Nanobody variants against a fimbrin CH domain

The target was a calponin-homology (CH) domain of Dictyostelium discoideum fimbrin.

Target sequence: LPVEEILLRWFNYHLAAAGSQRRVKNFSGDIKDSECYTILLKQIAPKDAGVETSALNISNLDQRAVKVLENADKLGCKKFLKPKDIVTGFQKLNLAFVANLFNTHP

Starting nanobody, numbered sequentially along the chain: EVQLVESGGGVVQPGGSLRLSCAASGFTFKYKKMYWYRQAAGIERELIATIGIEDIITYVDSVKGRFTISRDNSENTMYLQMNSLRAEDTGLYYCARREIFSGPEKYWGQGTLVTVSS

Predicted structure:
């Protein structure tokens, strides 16, 4: 399987396990609102890591993306991804970010 | 598709109570912040209460202490318990869900009419 398809299947497994109706078909348009990332990070995080879903109460897209990266930082997975890369749906960087999440927290 | 259906409106005397319901479908209700608005005749819709995930709640001052917002995520339903109703509470009550990156447009129900009359 292509790496992108493996990562999409993994991402969607966790969305389903969280009870979300959301599914991602790409790492561009479907991740821009930070909802799917927030759910994913909560699903894969150890309970004591302090990862929160509070981003979902925020309406500003830039601030929501900042919260995603703060949560990812709690898992040691921040890398160089910027909030703008999430909000604009920059596929190459979001794919690399998701790959890192998968490799460190399967 | 996103659908929001309000119910529970009616005619009540001042000091009375009503409980409004908002049935939601077409999205993952438990992950969305939800809103109650009302609209009196000739006036723009006004926000009156919000409920976020993990039950983070806000009210405007005019309803604080009299209205209680709540949600039941297993039933995909939001509620507004309205007590100590006053004539100025008369209007159409709408539940809403905002689209975060869709400009000013929001998802709205049809509204349920509340009439407080002596």
């Amino acid at each position: 399987l292509p790496v992108e398809e493996i990562l999409l299947r993994w991402f969607n497994y966790h969305l389903a396990a969280a009870g979300s109706q959301r599914r991602v078909k790409n790492f561009s348009g479907d991740i821009k609102d930070s909802e799917c990332y927030t759910i994913l990070l909560k699903q894969i995080a150890p309970k004591d890591a302090g990862v929160e879903t509070s981003a979902l109460n925020i309406s500003n897209l830039d601030q929501r993306a900042v919260k995603v990266l703060e949560n990812a930082d709690k898992l040691g997975c921040k890398k160089f991804l910027k909030p703008k890369d999430i909000v604009t749906g920059f596929q190459k960087l979001n794919l690399a970010f998701v790959a890192n999440l998968f490799n460190t927290h399967p | 598709e996103v659908q929001l259906v309000e119910s529970g409106g009616g005619v009540v005397q001042p000091g009375g109570s009503l409980r409004l319901s908002c049935a939601a479908s077409g999205f993952t209700f438990k992950y969305k912040k939800m809103y109650w608005y009302r609209q009196a005749a000739g006036i723009e819709r006004e926000l009156i209460a919000t409920i976020g995930i993990e039950d983070i709640i806000t009210y405007v001052d005019s309803v604080k202490g009299r209205f209680t917002i709540s949600r039941d995520n297993s039933e995909n339903t939001m509620y507004l318990q309205m007590n100590s109703l006053r004539a100025e509470d008369t209007g159409l009550y709408y539940c809403a869900r905002r689209e975060i990156f869709s400009g000013p447009e929001k998802y709205w129900g049809q509204g349920t009419l509340v009439t407080v009359s002596s």

Every structure and effect on binding below is a model's prediction, presumably a fair guess, and none was measured.

1. The first candidate carried Y31R, K32R and K33S in the binder's CDR1. Predicted affinity fell relative to the start, which remained the incumbent. The loop lost an aromatic ring and stayed positively charged, but neither design was placed reliably on the target, so contacts could not explain the result.

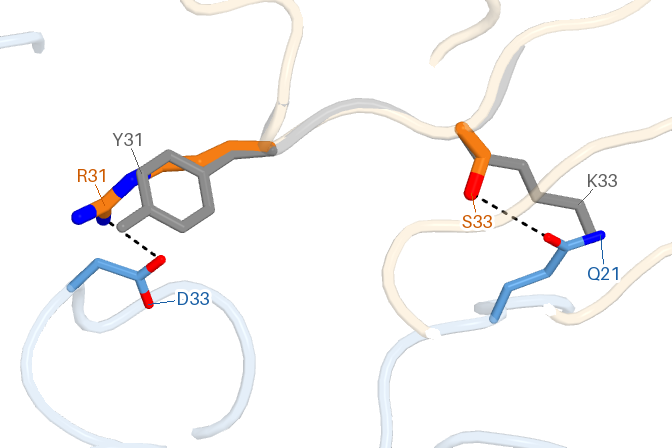
Y31R and K33S near target Q21 and D33, with the old binder laid onto the new pose (old side chains gray, new orange, target residues blue). The close-ups each come from a single predicted structure, whose polar contacts are dashed; the text counts only contacts that most of the models share.

2. T28E and K30R in CDR1, together with I100W in CDR3, lowered predicted affinity. An added acid and a bulky indole left the binding mode unresolved, and no single mutation could be blamed.

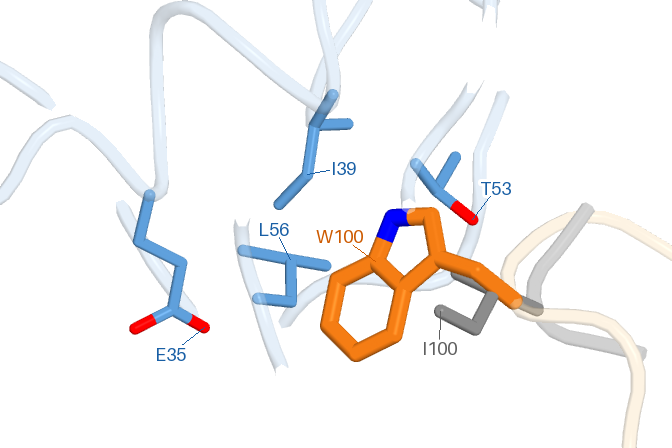
I100W near target E35, I39, T53 and L56, with the old binder overlaid on the new pose.

3. With K33S in CDR1 and I100E and F101H in CDR3, predicted affinity fell. Two hydrophobic CDR3 side chains became polar, possibly removing useful packing surface, though there was no trustworthy pose to check.

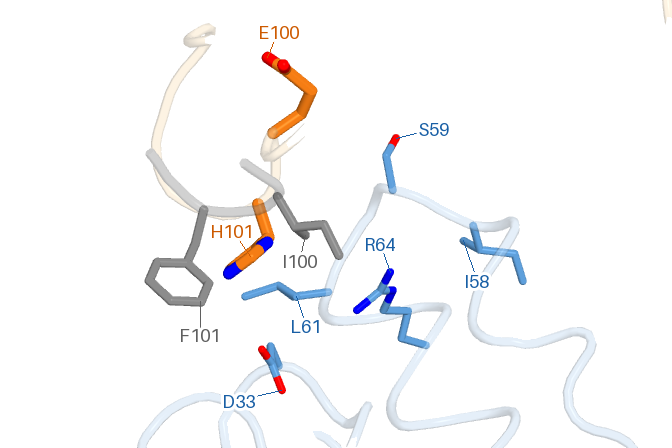
I100E and F101H with target D33, I58, S59, L61 and R64.

4. Combining F27Y, K30M and Y31G in CDR1 reduced predicted affinity. Glycine removed a ring and may have loosened the loop, but the binder's placement stayed uncertain.

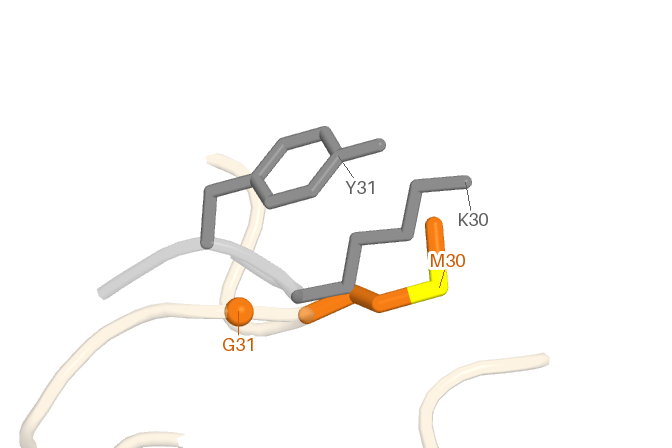
Y31G and K30M, with the old binder overlaid on the new pose and no target residue close enough to draw.

5. This candidate joined Y31M and K32H in CDR1 to I100W in CDR3, and predicted affinity dropped. Again there were no dependable contacts to interpret.

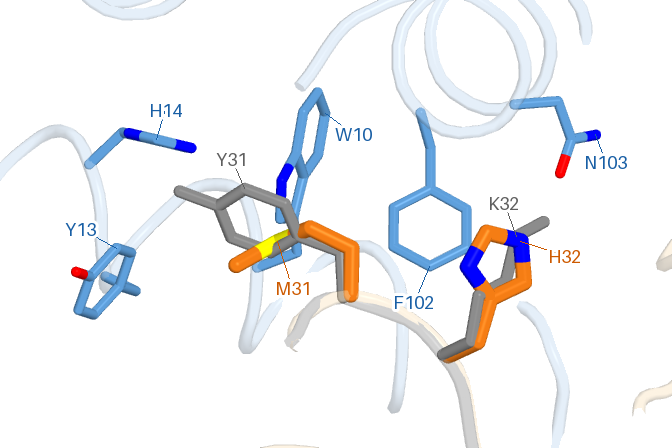
Y31M and K32H near target W10, Y13, H14, F102 and N103, with the old binder overlaid on the new pose.

6. F27Y and T28N in CDR1 came with I53N in CDR2. Predicted affinity fell. The more polar side chains offered new hydrogen-bonding groups, yet no convincing pose emerged.

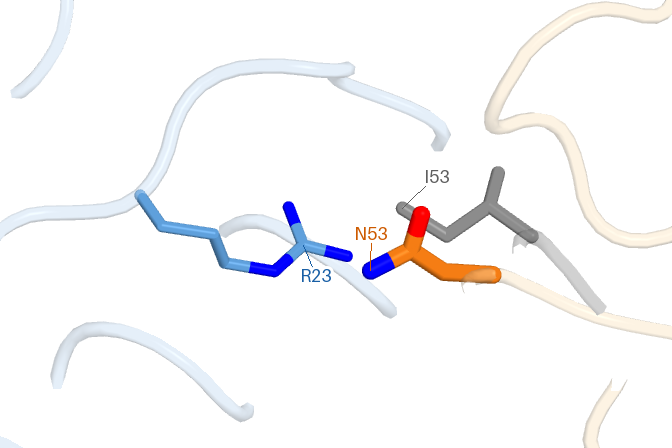
I53N near target R23, with the old binder overlaid on the new pose.

7. G26Q, Y31V and K32P in CDR1 left predicted affinity about level. Binder P32 rested against the hydrophobic target residues I6 and F102, while Q26 and V31 found no consistent partner. The start remained the incumbent.

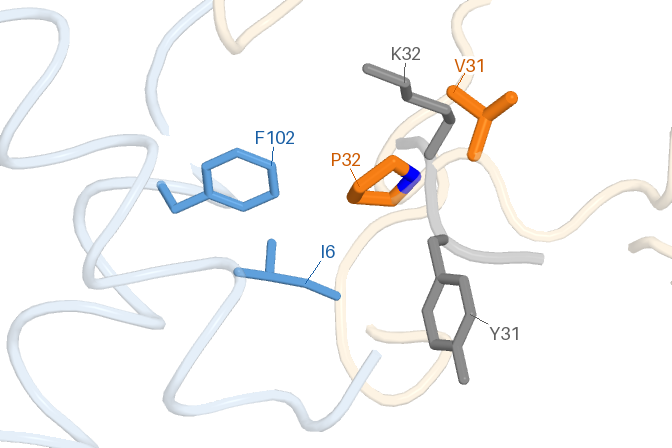
Y31V and K32P near target I6 and F102, with the old binder overlaid on the new pose.

8. On I53V alone, in CDR2, predicted affinity rose sharply. The binder now had a defined pose, in which V53 packed against target T53 and L56 and its backbone hydrogen-bonded to target N57. Valine keeps isoleucine's branched, hydrophobic character with one carbon fewer, which may have let the loop sit close enough for that bond. This candidate became the incumbent.

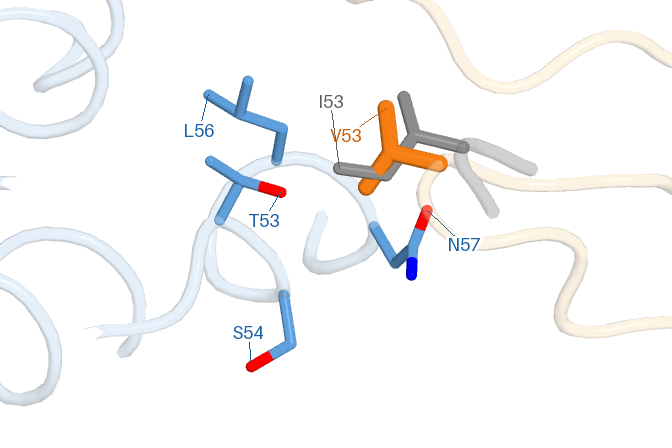
I53V with target T53, S54, L56 and N57.

9. G52S, at the adjacent CDR2 position, sent predicted affinity steeply down. Binder G52 had only grazed target N57, and with serine the complex was no longer reliably modelled. The site may lack room for a side chain, or the loop may need backbone angles that favor glycine.

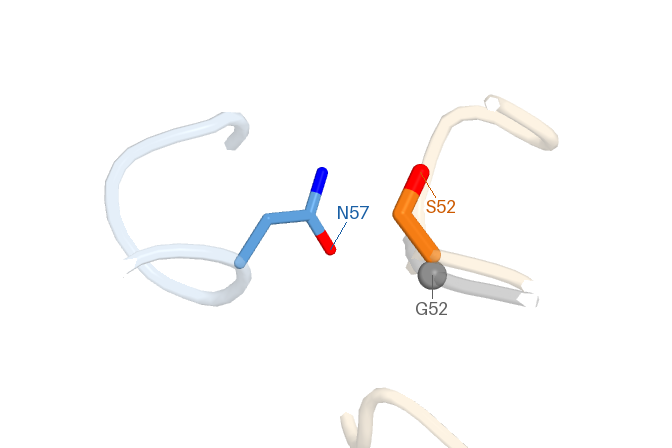
G52S near target N57, with the variant overlaid on the earlier pose.

10. F101L in CDR3 raised predicted affinity. The phenylalanine had lain against target K32 and L61; leucine kept both contacts and added target D33. A smaller, branched side chain probably fitted this partly polar patch better than a flat ring. L101 joined V53 in the incumbent.

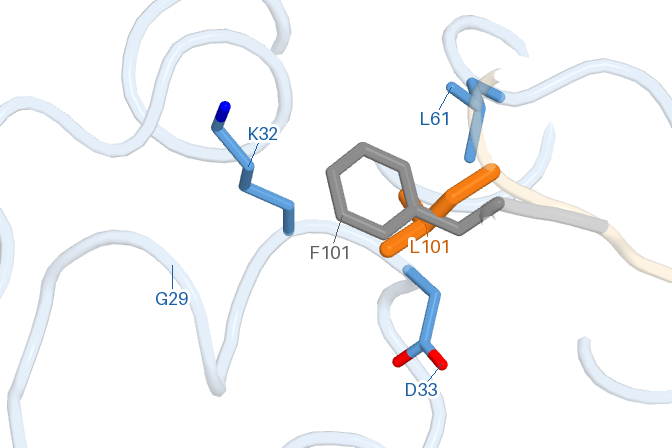
F101L with target G29, K32, D33 and L61.

11. When I100F was made in CDR3, predicted affinity fell. Isoleucine had packed against target L61 and R64, whereas phenylalanine retained only L61. The ring's shape apparently suited this surface less well, and the incumbent kept I100.

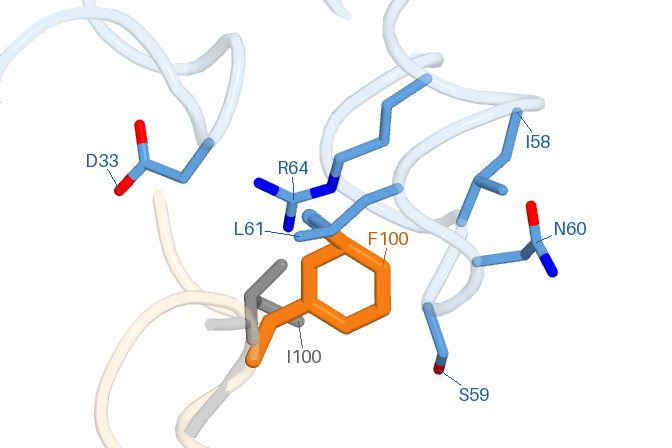
I100F with target D33, I58, S59, N60, L61 and R64.

12. F29S and K32Y in CDR1 were combined with I56D in CDR2, and predicted affinity rose. Binder K32 had formed a salt bridge with target E35 but sat near the positive target R22. Y32 hydrogen-bonded to E35 and packed against it, plausibly holding the same partner without the repulsion. Binder I56 had only brushed target N57, whereas D56 packed against it and formed a hydrogen bond, a natural pairing of carboxylate and amide. Binder position 29 made no lasting contact in either design. Elsewhere, binder T28 lost its packing against target S20 but gained a hydrogen bond to the target G19 backbone, binder K30 lost its bond to the target A18 backbone, and binder R98 came against target S59. All three mutations passed into the incumbent, their separate contributions unknown.

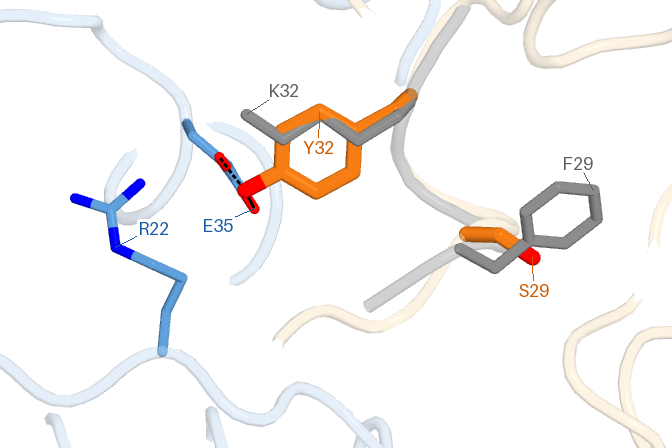
K32Y and F29S with target R22 and E35.

13. Y31R and Y32F in CDR1, with L101I in CDR3, brought a large fall in predicted affinity. No credible pose remained. Binder Y31 had hydrogen-bonded to the target A18 backbone and packed against target S20, I39 and L56, a partly hydrophobic site probably ill suited to arginine. Y32F removed the hydroxyl available to target E35, and L101I reshaped the side chain that had met target K32, D33 and L61. Any of these could have contributed.

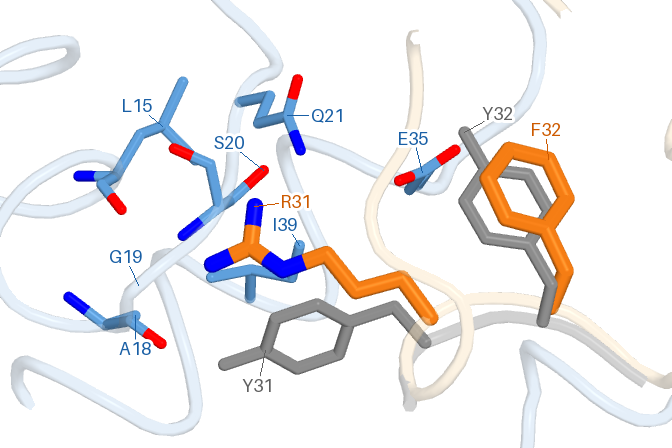
Y31R and Y32F near target L15, A18, G19, S20, Q21, E35 and I39, with the variant overlaid on the earlier pose.

14. With G52D in CDR2, predicted affinity fell far below the incumbent's. Aspartate hydrogen-bonded to and packed against target N57, which glycine had scarcely reached. However, binder V53 exchanged its packing against target T53 for N57, and binder E54 lost its hydrogen bonds to T53. Taken with G52S, this suggested that a side chain here disturbs the seating of CDR2, even when it makes a bond of its own.

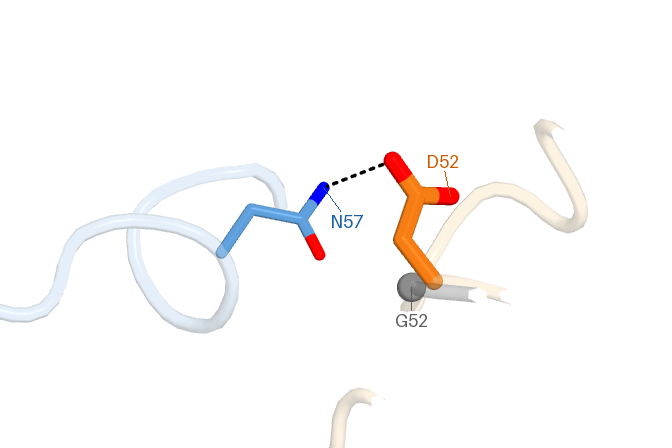
G52D with target N57.

15. F27H in CDR1 cut predicted affinity sharply. The backbone of binder F27 had hydrogen-bonded to target Q21, but H27 held no stable contact and the pose moved. Binder T28 and Y31 lost their bonds to the target backbone at G19 and A18, and Y31 left target S20. Binder R98 gained a salt bridge with target E35, but like charges also approached: binder R98 with target R64, and binder E54 with target E52. Since F27 had touched the target through its backbone, its ring may have served to brace CDR1.

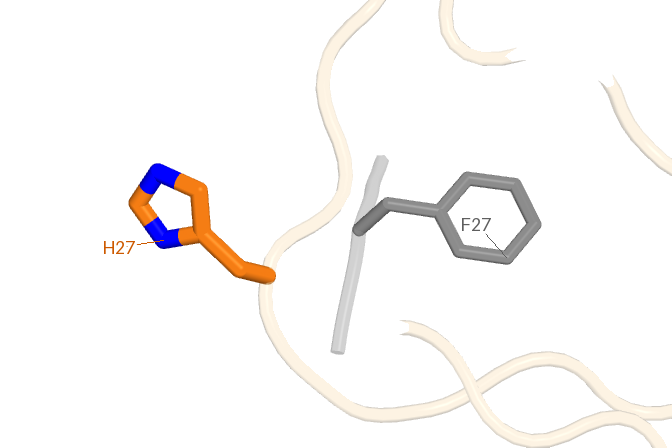
F27H, with the old binder overlaid on the new pose and no target residue close enough to draw.

16. After D56P in CDR2, predicted affinity dropped steeply. Binder D56 had packed against and hydrogen-bonded to target N57, and the proline candidate could not be placed with confidence. Proline's side chain cannot make that bond, and its ring may also have distorted the backbone. The incumbent stood.

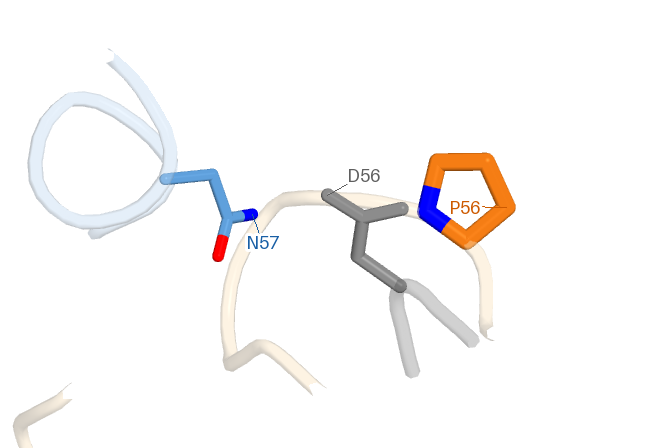
D56P near target N57, with the variant overlaid on the earlier pose.

The best design was candidate 12, carrying F29S, K32Y, I53V, I56D and F101L. Its predicted affinity was far above the start's, and its interface was modelled with confidence.

Final sequence: EVQLVESGGGVVQPGGSLRLSCAASGFTSKYYKMYWYRQAAGIERELIATIGVEDDITYVDSVKGRFTISRDNSENTMYLQMNSLRAEDTGLYYCARREILSGPEKYWGQGTLVTVSS

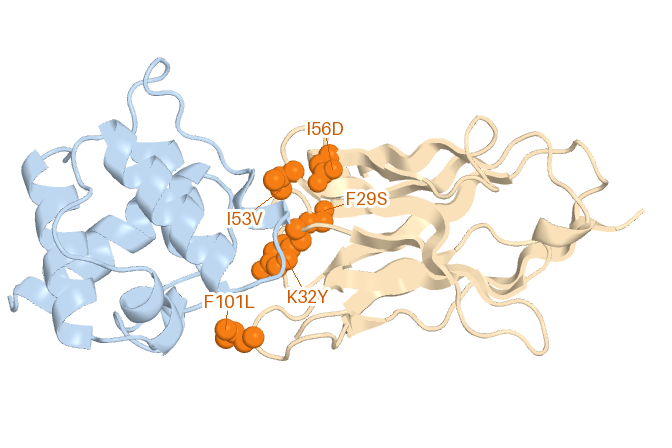
The final complex, with the target pale blue, the binder pale orange and side chains that differ from the start as orange spheres.

The predictions favored a binder that engaged this target with all three loops. In CDR1, that meant F27 and T28 hydrogen-bonding to the target's G19–Q21 loop, Y31 reaching from the target A18 backbone to I39 and L56, and a neutral hydrogen-bond donor, Y32, facing target E35. In CDR2, they favored glycine at 52, a small hydrophobic valine at 53 against target T53 and L56, and the hydrogen-bond acceptors E54 and D56 for target T53 and N57. In CDR3, aliphatic I100 and L101 covered the patch around target D33 and L61, with binder R98 against target S59.

The predictions argued against a side chain at binder position 52, phenylalanine at 100 or 101, histidine at 27 and proline at 56. Support for the two tyrosines was less direct, because positions 31 and 32 changed only alongside other mutations.